Substitutions in a minibinder against a DUF2007 domain-containing protein

The target is a DUF2007 domain-containing protein from Pseudomonadota.

Target sequence: MRAIYEPAHSIEANLVVGLLQQFGIQAHIAGEYLQGGAGELPAFGLMRVMVEDKDAESARQLIEEWNSAEPLVE

Starting binder sequence: SAVMLMENIVKGMKKVEREGIKNASEEAIEVIVADFVEAIEMLREAGDPDLPDVIDLMASFLATVKKHRPELYDKLIRNNPSLLNQ

This is the structural model for those sequences.
Amino acid sequence: MRAIYEPAHSIEANLVVGLLQQFGIQAHIAGEYLQGGAGELPAFGLMRVMVEDKDAESARQLIEEWNSAEPLVE
Amino acid sequence: SAVMLMENIVKGMKKVEREGIKNASEEAIEVIVADFVEAIEMLREAGDPDLPDVIDLMASFLATVKKHRPELYDKLIRNNPSLLNQ
């Protein structure tokens, strides 16, 4: 497993994982729940999208294309 | 679809962050907020477990707008009163 993207928050992380899964790439989020208990702490900037090593280049290309698309697409 | 709305929100916020909150057009920020409102309504109706995270993301974005552009924030609240009830 290799980290290939650092999302800004869990919403972006889930969108990216969903994108990769649509293209047949197994992905998961590492560090999503670094802080437990009743409160949340500002450690979420350590969240990373993980893929298998064989998929790393394809995943980076898909994310780059996804990120370069303009907002407000209907 | 809620997924398309969330993609537009995330990409819109990335563009605002690149330009800087003070430099971004009012229209760009207004669209992001409108998309948040619509997405939250869809997620709530569906009982989607992601709803709390989306509300938290919206609250964080609105706090940034309030800090740097308080007049725009007041306009957003006037035009979208549901923002106070999330």

All structures and changes in binding described here are computed predictions rather than experimental observations.

The first mutant, K14A in helix 1 of the binder, is predicted to diminish binding relative to the starting design. The lysine forms a salt bridge with target E12, hydrogen-bonds to target Y5 and rests against target N67. Alanine has neither the charge nor the reach for these interactions, which probably explains the result, although the mutant cannot be placed reliably on the target. The starting design remains the incumbent, the best design so far and the parent of the next mutant.

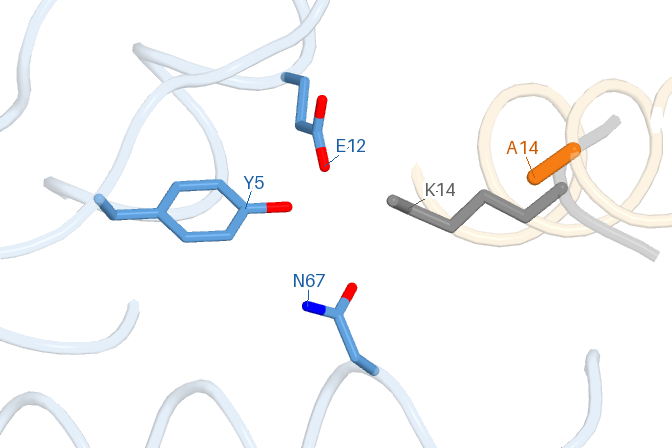
Binder substitution K14A, with the old side chain in gray, the new one in orange, and target residues Y5, E12 and N67 in blue. The close-ups each come from a single predicted structure, whose polar contacts are dashed; the discussion ignores those that don't recur across predictions.

K11H, also in helix 1, scores above the incumbent and is carried forward. Lysine and histidine both hydrogen-bond to the backbone of target W66 and lie against target W66, A69 and P71, so their own contacts do not explain the gain. Nearby, binder N8 picks up a contact with target P71. The compact ring may let this part of the helix settle closer to the target's C-terminal loop.

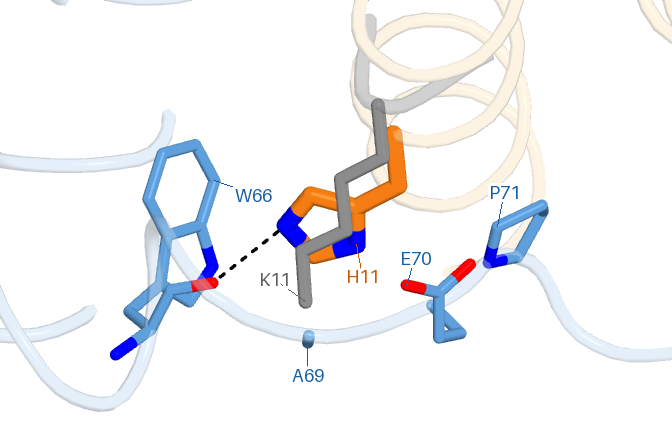
Binder substitution K11H beside target W66, A69, E70 and P71.

With V54D in helix 3, the modelled interface deteriorates sharply. Valine sits against target I11, pairing two branched hydrocarbon side chains, whereas the aspartate mutant has no dependable predicted arrangement. A likely reason is the cost of stripping water from a carboxylate next to an isoleucine that offers nothing polar in return.

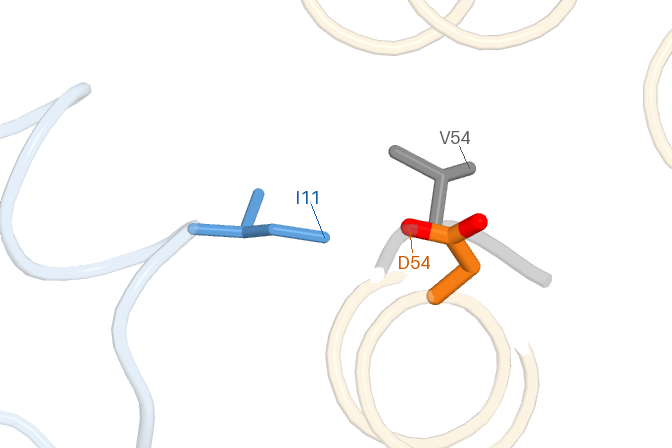
Binder substitution V54D next to target I11.

H11F scores below the incumbent. Phenylalanine still touches target W66, but it loses the hydrogen bond to that residue's backbone and the contacts with target A69 and P71. The binder shifts as well: its N8 lets go of target P71 and the L72 backbone, and its K14 loses a hydrogen bond to target N67. An aromatic ring alone seems insufficient here, and histidine's ring nitrogens may help hold the helix in place.

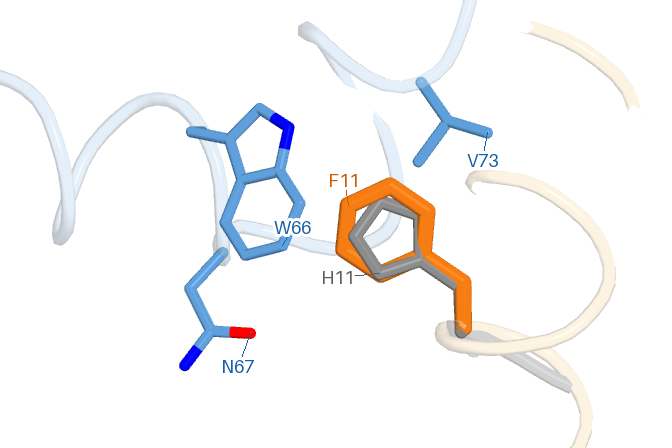
Binder substitution H11F with target W66, N67 and V73, the old binder superimposed on the new pose.

E7W, in helix 1, is predicted to diminish binding. Glutamate lies against target L15 and hydrogen-bonds to target W66. Tryptophan spreads across target L15, V16, L19 and W66 but gives up the hydrogen bond. Meanwhile binder N8 loses its hold on target L72, and binder H11 parts from target A69. The wider hydrophobic contact apparently does not repay what is lost around it.

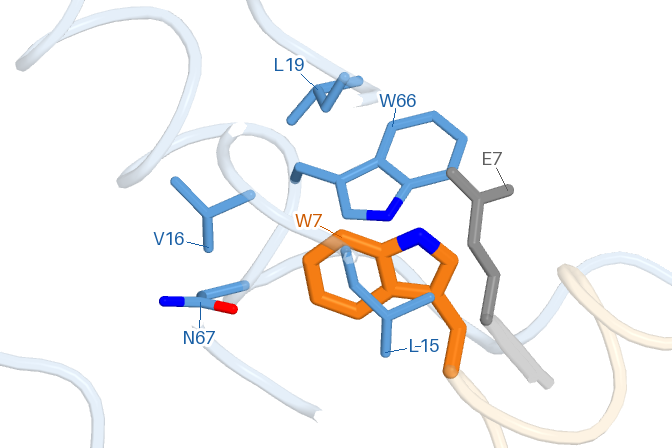
Binder substitution E7W among target L15, V16, L19, W66 and N67.

The K14Y mutant scores far below the incumbent. In the incumbent, the lysine pairs with the charge of target E12 and both touches and hydrogen-bonds to target N67. How the tyrosine mutant would sit on the target is uncertain. Since a small side chain and a large one both do worse here, the missing positive charge on a flexible arm is a plausible common cause.

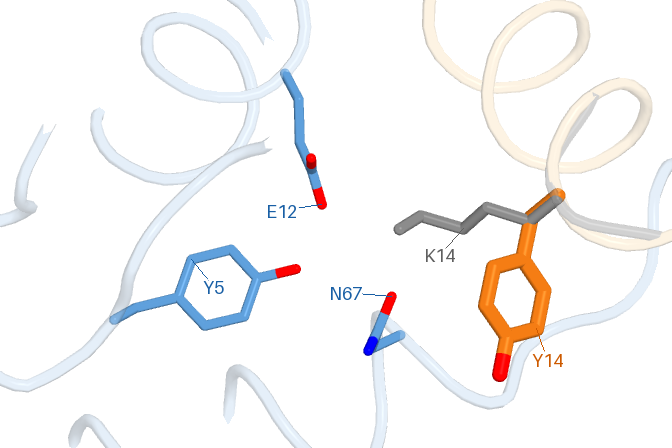
Binder substitution K14Y with target Y5, E12 and N67, the mutant superimposed on the earlier design's pose.

L57K, in helix 3, is predicted to diminish binding greatly. Leucine nestles against target H9 and I11, and with lysine the prediction settles on no trustworthy complex. As at binder position 54, a charge replaces a hydrophobic neighbour of target I11, suggesting that this patch needs a nonpolar cover.

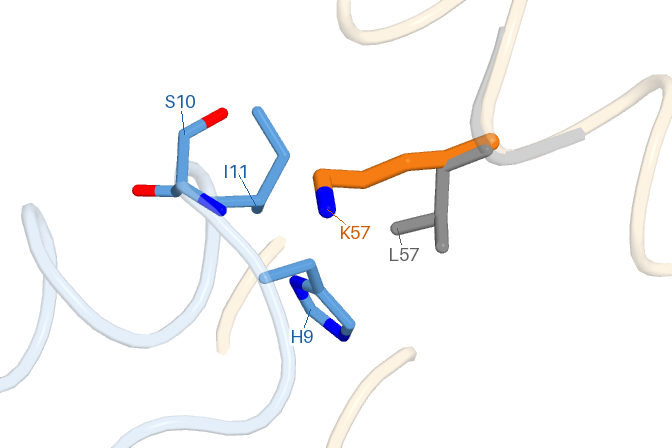
Binder substitution L57K with target H9, S10 and I11, the mutant overlaid on the earlier design's pose.

E7Q leaves predicted binding essentially unchanged, and the incumbent keeps its glutamate. Glutamine retains the hydrogen bond to target W66 and leans on that residue instead of target L15. The two side chains have similar length and both can accept hydrogen bonds, so those properties appear to matter more than the negative charge.

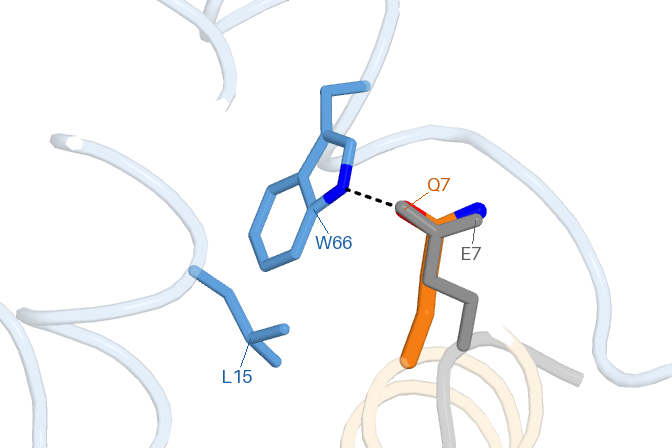
Binder substitution E7Q near target L15 and W66.

With E27R in helix 2, the modelled interface improves. Glutamate has no lasting contact with the target, whereas arginine reaches target V73 and forms a salt bridge with target E74. A long, positive side chain plausibly suits the acidic end of the target chain better than another acid does. The incumbent now carries K11H and E27R.

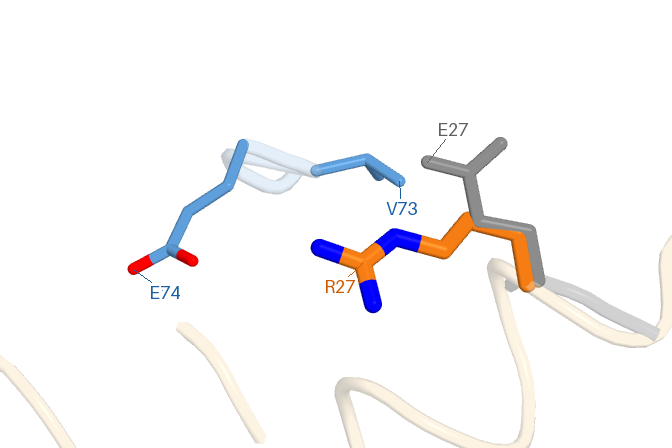
Binder substitution E27R beside target V73 and E74.

H11R scores below this incumbent. Arginine preserves the hydrogen bond to the backbone of target W66 and the contacts with target A69 and P71, but it no longer packs against W66. New contacts elsewhere, of binder E7 with target W66 and of binder D53 with target I11, do not make up the difference. The close fit of histidine against the tryptophan may be part of its advantage.

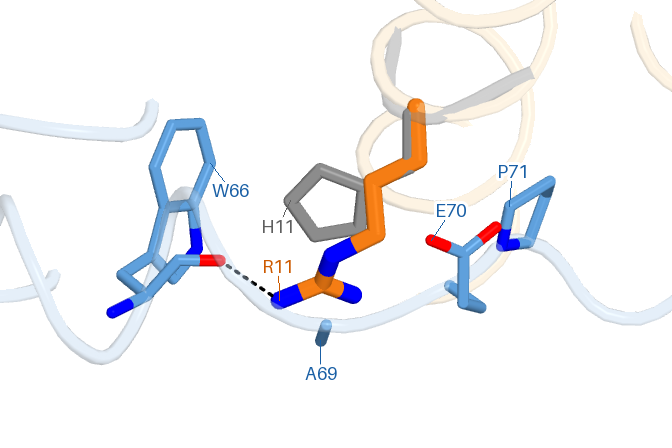
Binder substitution H11R with target W66, A69, E70 and P71.

N8D, in helix 1, makes the modelled interface deteriorate severely. Asparagine lies along target P71 and L72 and hydrogen-bonds to the L72 backbone. Aspartate keeps no stable contact, and binder V31 also separates from target V73. The two side chains are almost the same shape, but aspartate lacks the amide's hydrogen-bond donor and brings a negative charge toward a target loop that already holds E70 and E74. Either difference could loosen the grip on that loop.

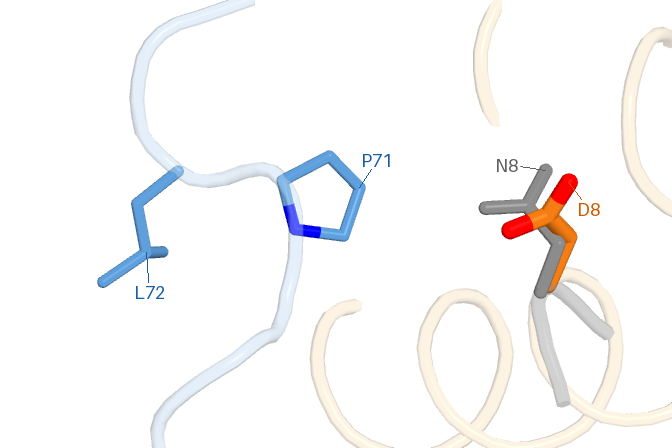
Binder substitution N8D next to target P71 and L72.

E7R is predicted to diminish binding. Arginine touches target L15 and W66 but lacks glutamate's hydrogen bond to W66. Binder V10 gains a contact with target W66, while binder M6 loses one with target I11. A pattern emerges at binder position 7: glutamate and glutamine make the hydrogen bond and fare alike, while tryptophan and arginine lack it and fare worse. That points to the bond, though greater bulk could also contribute.

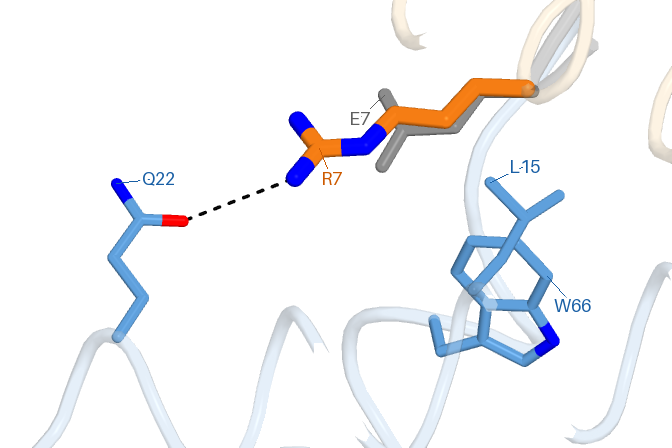
Binder substitution E7R near target L15, Q22 and W66.

The L57Y mutant scores far below the incumbent. Tyrosine meets target H9 and I11 just as leucine does, so the contacts leave the large drop unexplained. Perhaps the rigid ring and polar hydroxyl fit poorly in a place suited to a purely aliphatic side chain, which would agree with the result for lysine.

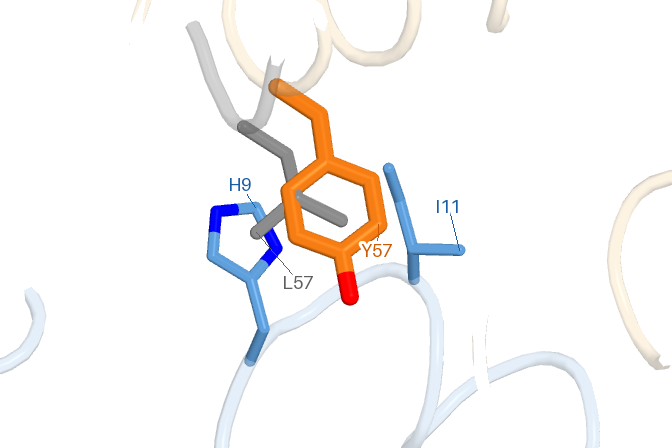
Binder substitution L57Y beside target H9 and I11.

V54L is predicted to boost binding, and it joins K11H and E27R in the incumbent. Like valine, leucine rests on target I11. Elsewhere, binder D50 gains a hydrogen bond to target N14, and binder E7 now packs against target W66. Leucine keeps the hydrophobic character that aspartate lacks, and its extra reach may cover the isoleucine better and adjust the seating of nearby residues.

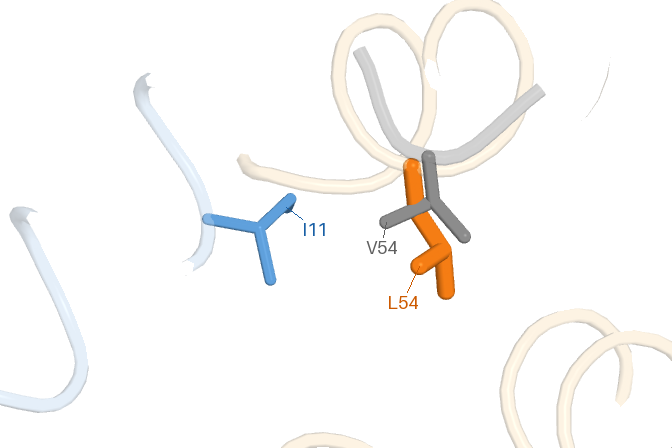
Binder substitution V54L with target I11.

D50Q, in helix 3, scores about level with the incumbent and is not carried forward. Both side chains hydrogen-bond to target N14, and glutamine adds some packing against it without evident benefit. This position seems content with either an acid or an amide as the polar partner.

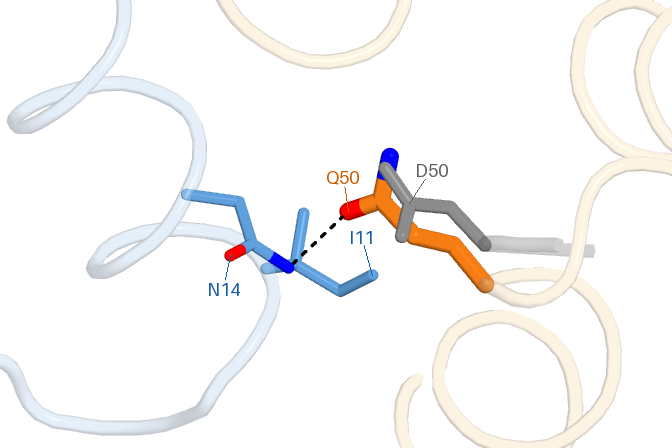
Binder substitution D50Q near target I11 and N14.

When H11K restores the starting residue, the modelled interface deteriorates. Lysine still lies against target W66, A69 and P71, but in this background it makes no hydrogen bond to the W66 backbone, and binder K14 stops packing on target N67. The preference for histidine thus persists alongside R27 and L54 in the binder, possibly because a ring holds its donor more steadily than a flexible chain can.

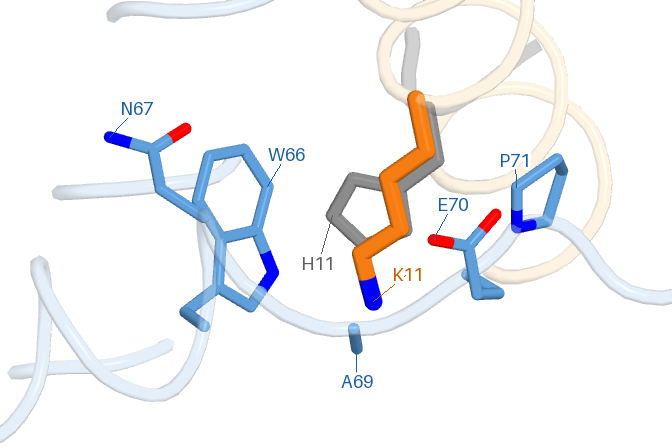
Binder substitution H11K among target W66, N67, A69, E70 and P71.

H11R, now made in the incumbent that includes V54L, again scores below its parent. As before, arginine keeps the backbone hydrogen bond to target W66 and the contacts with target A69 and P71, while losing the packing on W66. This time binder K14 also loses its packing against target N67. The same result in two backgrounds supports the inference that the hydrogen bond needs the right shape to go with it.

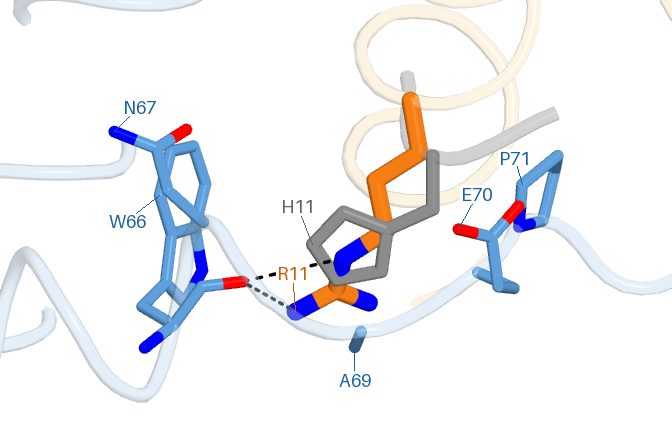
Binder substitution H11R with target W66, N67, A69, E70 and P71.

G12Y, in helix 1, is predicted to diminish binding steeply. Glycine only grazes target P71, whereas tyrosine presses on target P71 and L72 and hydrogen-bonds to the L72 backbone. However, binder E7, H11 and V31 lose their packing against target W66, A69 and V73, respectively. The large ring probably wedges the target's loop away from its other partners, so a residue can gain contacts of its own while the interface as a whole suffers.

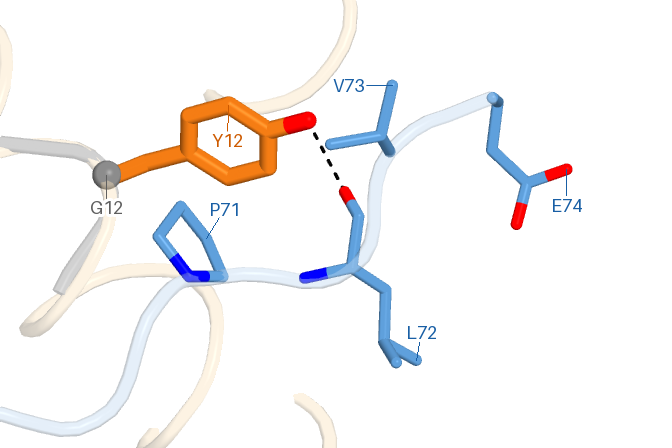
Binder substitution G12Y beside target P71, L72, V73 and E74.

The best design of the series carries K11H, E27R and V54L. It scores far above the starting design, and its interface is predicted with confidence.

Final binder sequence: SAVMLMENIVHGMKKVEREGIKNASERAIEVIVADFVEAIEMLREAGDPDLPDLIDLMASFLATVKKHRPELYDKLIRNNPSLLNQ

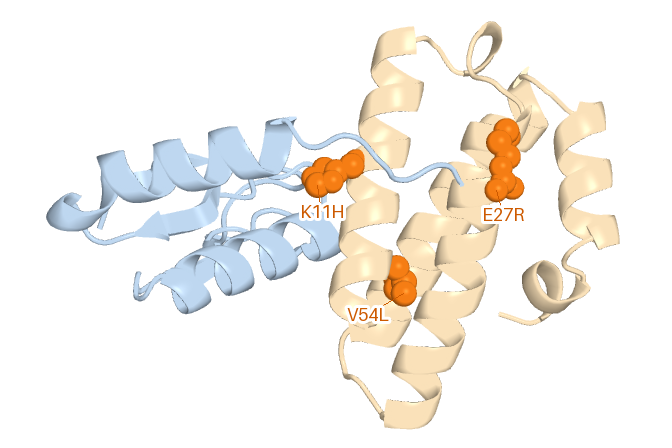
The whole final complex, with the target in pale blue, the binder in pale orange, and the side chains changed by K11H, E27R and V54L as orange spheres.

The predictions favor a binder that covers target I11 with aliphatic side chains while making well-placed polar contacts along the target's C-terminal stretch. On binder helix 3, leucine is the preferred residue among those tried at both 54 and 57. Aspartate at 54, and lysine or tyrosine at 57, carry large predicted penalties. Binder position 50 can offer either aspartate or glutamine to target N14.

On binder helix 1, the predictions favor lysine at 14 for target E12 and N67, and histidine at 11, which combines a hydrogen bond to the target W66 backbone with packing on target W66, A69 and P71. Binder position 8 prefers asparagine, which bonds to the target L72 backbone, and position 7 takes glutamate or glutamine to bond with target W66. Glycine at binder position 12 appears to leave needed room for the target's loop. On helix 2, arginine is favored over glutamate at 27, perhaps for its charge near the acidic target tail, although its salt bridge with target E74 is not among the final complex's steady contacts.

Other binder residues contribute to the modelled interface but are not varied, so their preferences remain open. They include M6 and V10 against target L15, R18 paired with target E70, and V31 against target V73. The changes to avoid, according to the predictions, are charged replacements for the hydrophobic residues over target I11, an acid at binder position 8, loss of the lysine at binder position 14, and bulky side chains that gain contacts for themselves at the expense of their neighbours.